# Nanobody variants against clostridial HPr

The target is the phosphocarrier protein HPr from Clostridia, a small protein that relays phosphoryl groups in bacterial sugar uptake.

Target sequence: MVSKVVKVVNAEGLHMRPAGIVAKAAKDHPECEIMMKANGKDIKAKAVMQIMAAGIKKDTEVEIIVTGENEQAVLDEFVKMFEDGFGE

Starting nanobody (VHH) sequence: DVQLVESGGGLVQPGGSLRLSCAASGFTSDNIALGWFRQAPGKEREFIGAIIVDIDLAFYAVSVKGRFTISRDNSKNTLYLQMNSLRPEDTAVYYCAAGDAAGFGKPDGNNYWGQGTLVTVSS

The site on HPr is mostly helical, comprising the loop residue His15, the helix face from Met16 to Lys27, and a second helical stretch around Val48 and Met49. Numbering is sequential along each chain and follows no antibody scheme.

The starting nanobody meets this surface mainly through CDR2, with support from CDR3 and framework Phe47. Each round mutates the working design, meaning the best variant so far. All structures and binding effects are computed, not measured.

## Round 1: aspartate 54 to serine

Changing aspartate 54 to serine in CDR2 is predicted to be tolerated, with essentially no change in rank. Asp54 lies against the target's Arg17 and forms a salt bridge with it, while serine only grazes that residue. The charge pair apparently adds little net benefit, as is common near solvent. The working design keeps Asp54.

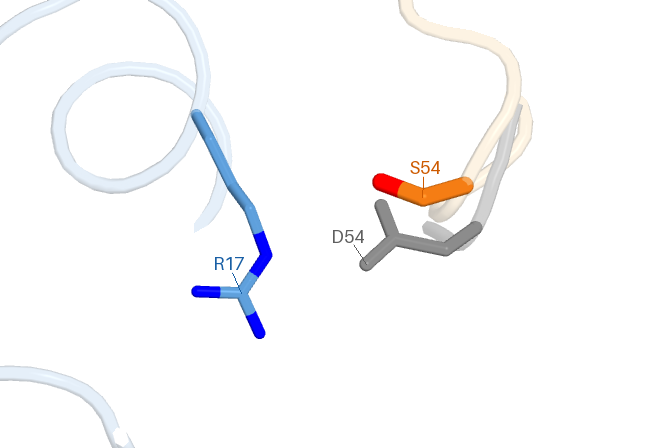
Aspartate 54 to serine beside target Arg17, with the old side chain in gray, the new one in orange and target residues in blue. The close-ups each come from a single predicted structure, whose polar contacts are dashed; the text counts only contacts that most of the models share.

## Round 2: isoleucine 55 to asparagine

With isoleucine 55 changed to asparagine in CDR2, the nanobody is predicted to bind far worse. Ile55 rests on the target's Gly20 and Ile21 and makes a backbone hydrogen bond to its Lys24, whereas the variant cannot be placed reliably. A glycine leaves a helix surface open to close packing, and a polar amide is probably a poor cover for it. Ile55 stays.

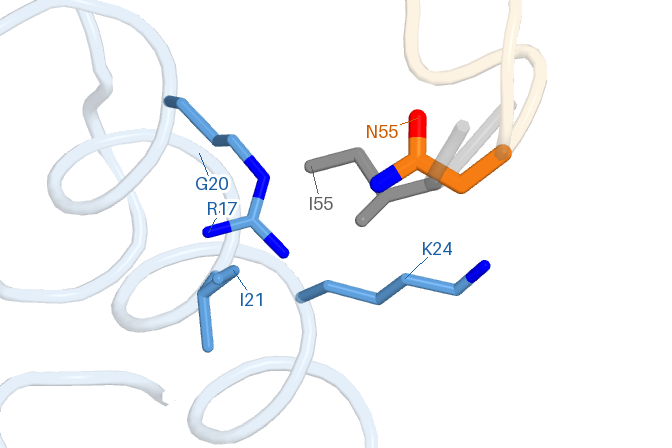
Isoleucine 55 to asparagine, overlaid on the earlier design's pose, with target Arg17, Gly20, Ile21 and Lys24.

## Round 3: leucine 57 to histidine

The mutation of leucine 57 to histidine, also in CDR2, ranks worse and is dropped. Leu57 sits against the target's Gly20. The histidine variant has no dependable binding geometry, so the cause is uncertain, though a more polar side chain may suit this part of the helix less well.

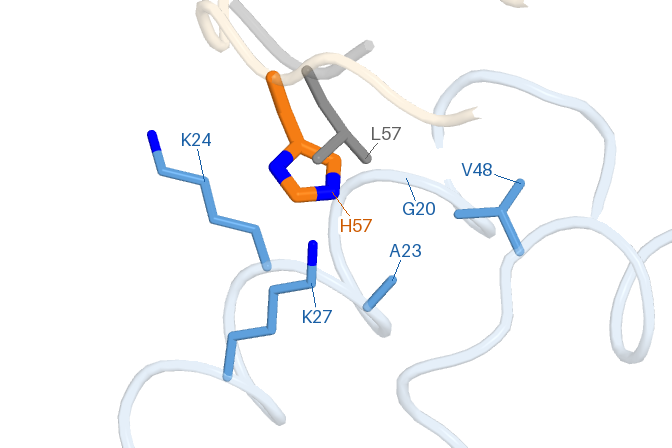
Leucine 57 to histidine, with target Gly20, Ala23, Lys24, Lys27 and Val48.

## Round 4: phenylalanine 59 to leucine

Predicted affinity holds about level when CDR2 phenylalanine 59 becomes leucine. Phe59 covers the target's Met16, Val48 and Met49, and leucine gives up Met49.

Elsewhere, binder Phe47 gains target Met16 and binder Leu57 gains target Lys24. Binder Asp54 stops packing against target Arg17, and binder Ile55 loses both its contact with target Gly20 and its hydrogen bond to target Lys24. These shifts may roughly cancel. Phe59 is retained.

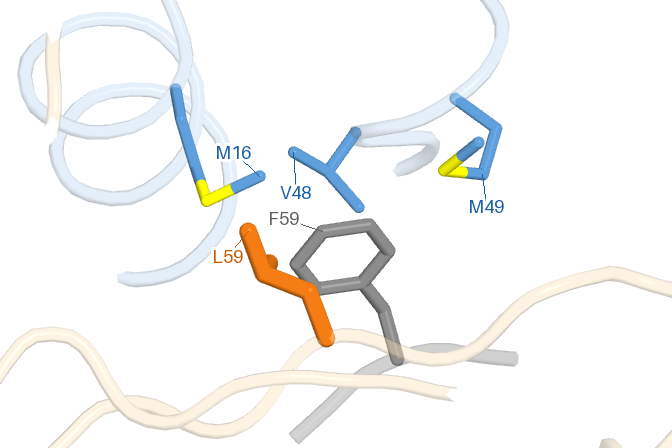
Phenylalanine 59 to leucine, with target Met16, Val48 and Met49.

## Round 5: leucine 57 to phenylalanine

Changing leucine 57 to phenylalanine is computed to be favorable. Where leucine reaches only the target's Gly20, the ring extends to its Ala23, Lys24 and Lys27 as well. A flat, nonpolar face plausibly fits over the small residues and against the hydrocarbon stems of the lysines. Phe57 enters the working design.

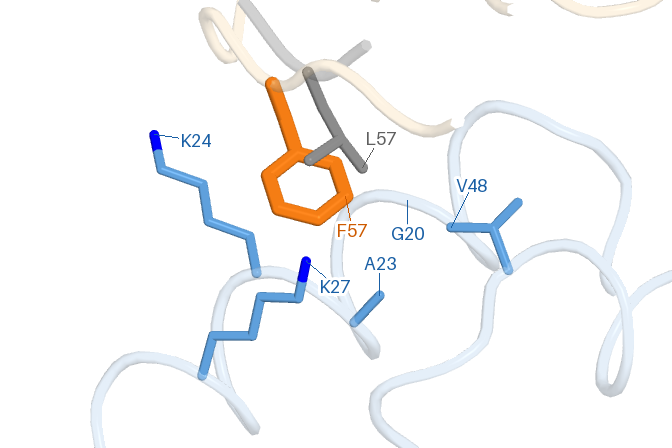
Leucine 57 to phenylalanine, with target Gly20, Ala23, Lys24, Lys27 and Val48.

## Round 6: isoleucine 55 to aspartate

Mutating isoleucine 55 to aspartate is predicted to be severely damaging. Isoleucine's fit over target Gly20 and Ile21 gives way to a complex too uncertain to interpret. Although the target's Arg17 and Lys24 are nearby, their charges probably cannot repay the cost of stripping water from a carboxylate on a nonpolar patch. The mutation is set aside.

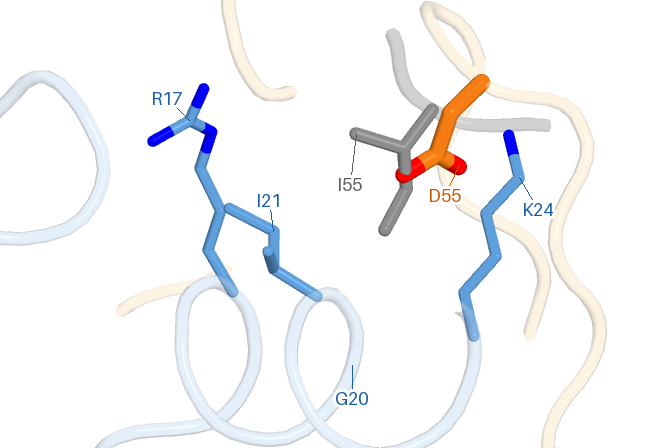
Isoleucine 55 to aspartate, overlaid on the earlier design's pose, with target Arg17, Gly20, Ile21 and Lys24.

## Round 7: isoleucine 55 to tryptophan

The variant taking isoleucine 55 to tryptophan ranks far worse, so Ile55 remains. No trustworthy bound arrangement emerges. The indole may be too bulky for the space that isoleucine fills at target Gly20 and Ile21, which suggests that size matters here as well as hydrophobicity.

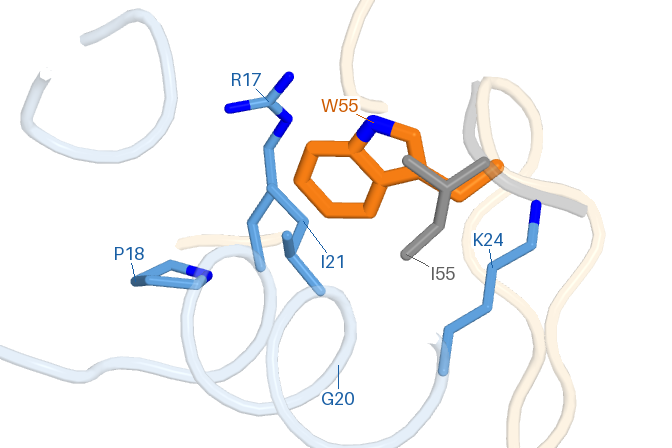
Isoleucine 55 to tryptophan, overlaid on the earlier design's pose, with target Arg17, Pro18, Gly20, Ile21 and Lys24.

## Round 8: phenylalanine 57 to glutamate

When phenylalanine 57 becomes glutamate, predicted affinity falls. Glutamate still leans on target Lys24 and forms a salt bridge with Lys27, but leaves the target's Gly20 and Ala23 uncovered. In CDR3, Ala101 picks up target Arg17, while Ala102 gains packing with target Glu12 and a backbone hydrogen bond to target His15. These additions seem not to replace the ring's broad coverage, and Phe57 is kept.

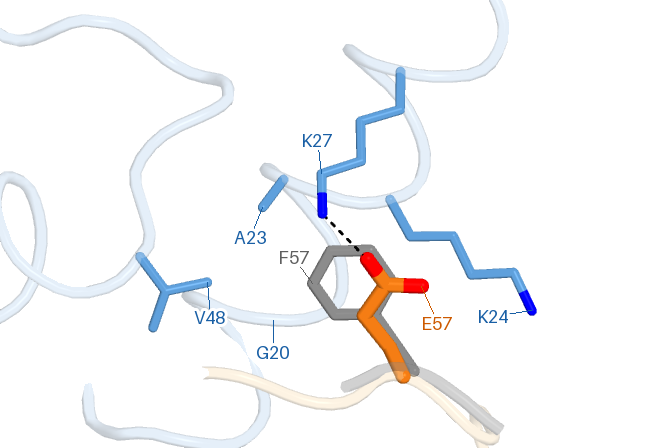
Phenylalanine 57 to glutamate, with target Gly20, Ala23, Lys24, Lys27 and Val48.

## Round 9: glycine 105 to leucine

With glycine 105 changed to leucine in CDR3, the nanobody is predicted to bind better. Gly105 has no consistent contact with HPr, whereas leucine settles against the target's Met16, which binder Ala101 now also reaches. Fuller burial of the methionine is a likely reason, and replacing glycine may also stiffen the loop. Leu105 is carried forward with Phe57.

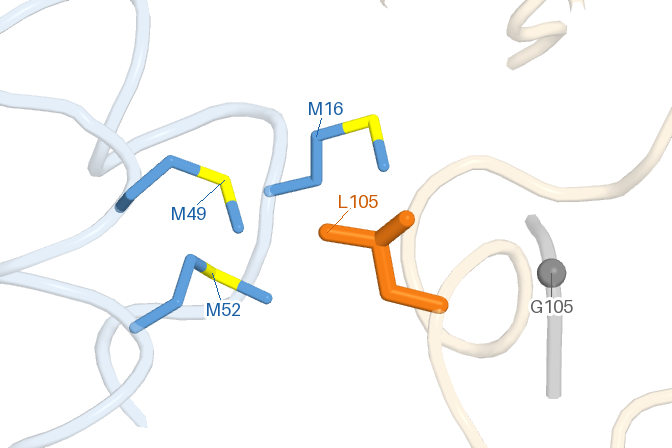
Glycine 105 to leucine, with target Met16, Met49 and Met52.

## Round 10: asparagine 31 to aspartate

Changing asparagine 31 to aspartate in CDR1 is computed to be roughly neutral. Asn31 only brushes the target's His15 and Arg17, and aspartate keeps just the faint contact with Arg17. The position seems too peripheral for the added charge to matter. Asn31 stays in the working design.

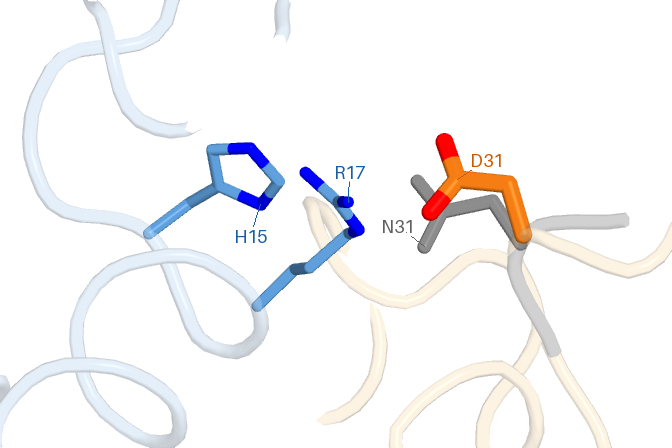
Asparagine 31 to aspartate, with target His15 and Arg17.

## Round 11: alanine 102 to threonine

The CDR3 mutation of alanine 102 to threonine ranks about the same and is not adopted. In the working design Ala102 lies against target His15, while threonine meets target Glu12 instead. This looks like an even trade at the rim of the site.

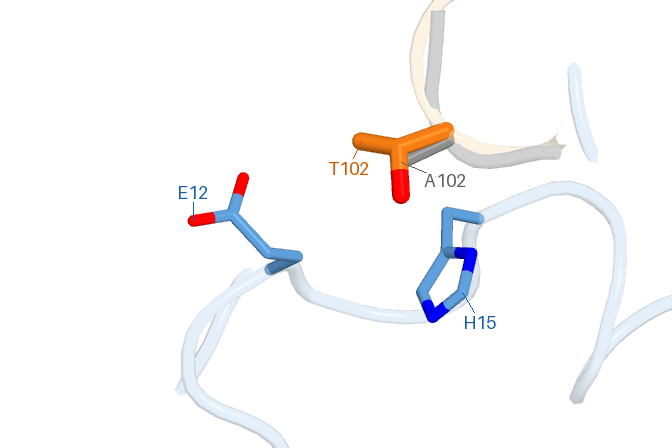
Alanine 102 to threonine, with target Glu12 and His15.

## Round 12: phenylalanine 57 to aspartate

Mutating phenylalanine 57 to aspartate is computed to be unfavorable. A salt bridge to target Lys27 replaces all of the ring's packing along the helix. Binder Ile55 gains packing with target Arg17 and Lys24, but binder Asp54 and Ala101 lose theirs with target Arg17 and Met16, respectively. As with glutamate, a charge pair appears to be worth less here than nonpolar coverage. Phe57 remains.

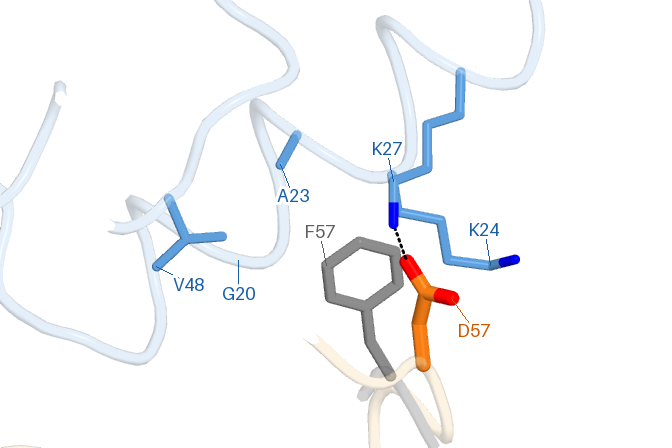
Phenylalanine 57 to aspartate, with target Gly20, Ala23, Lys24, Lys27 and Val48.

## Round 13: isoleucine 52 to tyrosine

When CDR2 isoleucine 52 becomes tyrosine, predicted affinity falls sharply. Ile52 nestles against the target's Met16 and Arg17, but the variant's position on HPr is unresolved. A long, rigid ring may crowd this central part of the interface. The working design keeps Ile52.

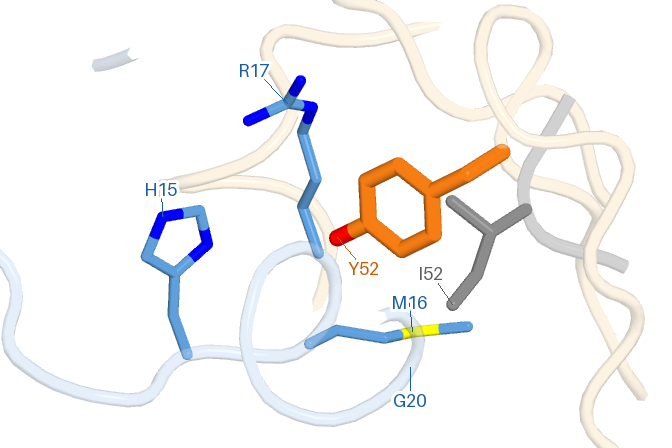
Isoleucine 52 to tyrosine, with target His15, Met16, Arg17 and Gly20.

## Round 14: alanine 101 to phenylalanine

Changing alanine 101 to phenylalanine in CDR3 is predicted to be advantageous. Alanine touches only target Met16, while the ring spans the target's His15, Met16 and Arg17. Aromatic rings pair well with imidazole, sulfur and guanidinium groups, which may explain a net gain even though binder Ala102 loses target His15. Phe101 joins the working design.

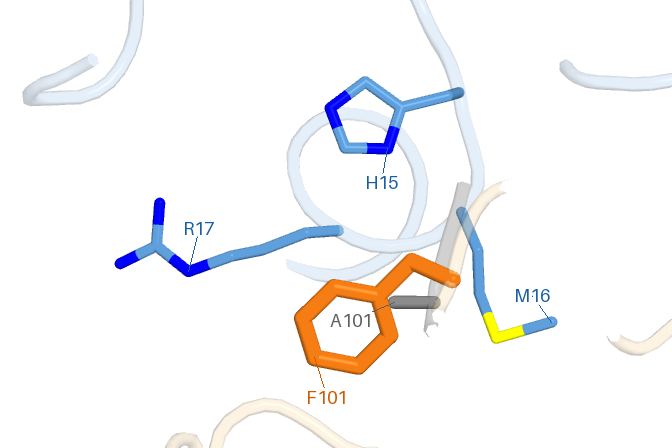
Alanine 101 to phenylalanine, with target His15, Met16 and Arg17.

## Round 15: isoleucine 52 to leucine

The variant taking isoleucine 52 to leucine ranks worse. Either isomer contacts target Met16, but with leucine, binder Ala33 loses that methionine and binder Phe101 loses target His15. Moving the side chain's branch point may unsettle the neighboring packing. Ile52 is retained.

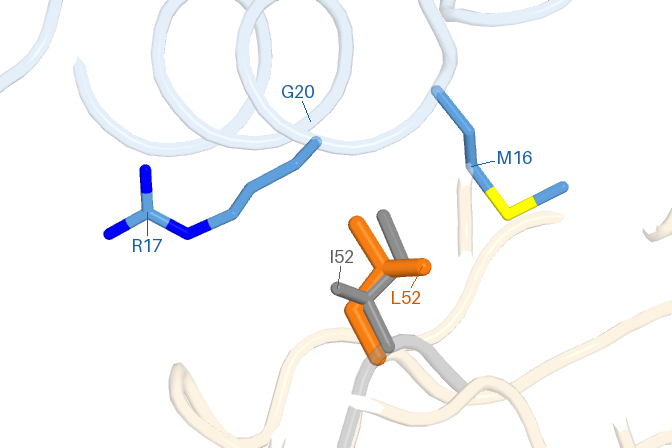
Isoleucine 52 to leucine, with target Met16, Arg17 and Gly20.

## Round 16: isoleucine 55 to lysine

With isoleucine 55 changed to lysine, the nanobody is predicted to bind far worse. Isoleucine covers target Gly20 and Ile21, while the variant yields no credible placement. Lysine would bring a positive charge close to the target's Arg17 and Lys24 and, like the other replacements here, probably lacks the compact nonpolar shape that fits. Ile55 stays.

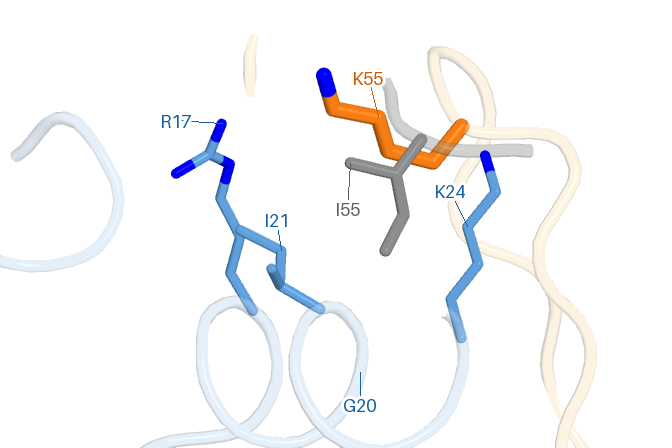
Isoleucine 55 to lysine, overlaid on the earlier design's pose, with target Arg17, Gly20, Ile21 and Lys24.

## The resulting design

The best design overall combines leucine 57 to phenylalanine, glycine 105 to leucine and alanine 101 to phenylalanine. It ranks far better than the start, and its interface is predicted with confidence.

Final sequence: DVQLVESGGGLVQPGGSLRLSCAASGFTSDNIALGWFRQAPGKEREFIGAIIVDIDFAFYAVSVKGRFTISRDNSKNTLYLQMNSLRPEDTAVYYCAAGDFAGFLKPDGNNYWGQGTLVTVSS

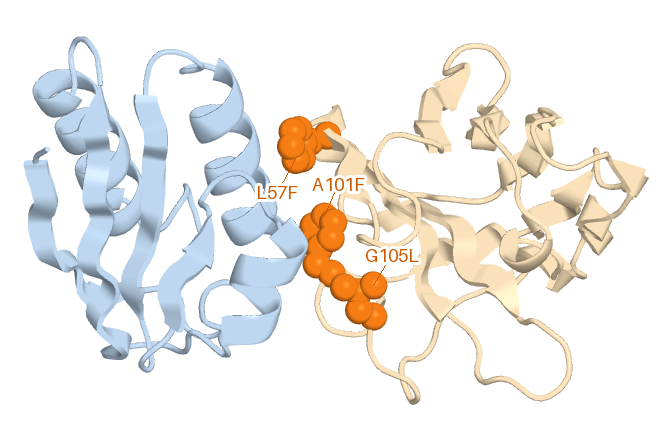
The whole final complex, with HPr in pale blue, the nanobody in pale orange and the side chains that differ from the start as orange spheres.

## What HPr wants from a binder

The predictions favor a nonpolar enclosure around the target's Met16, formed in the final design by binder Ala33, Ile52, Phe59, Phe101, Phe104 and Leu105. Phenylalanine at 101 and leucine at 105 are preferred to the small residues they replace. The enclosure continues onto the second helical stretch, where binder Phe59 meets target Val48 and Met49, binder Phe47 meets target Met49, and binder Leu105 now reaches target Met49 and Met52.

Along the target helix from Gly20 to Lys27, the predictions favor a compact hydrophobic residue at binder position 55 and a nonpolar aromatic ring at 57. Isoleucine outranks every alternative tried at both 52 and 55. There is more latitude at binder positions 31, 54, 59 and 102, although only one substitution supports this at each.

The choices to avoid are polar, charged or very bulky residues at 55, a larger or differently branched side chain at 52, and histidine or an acid at 57. Despite the site's basic residues, modelled binding responds more to well-fitted nonpolar packing than to salt bridges.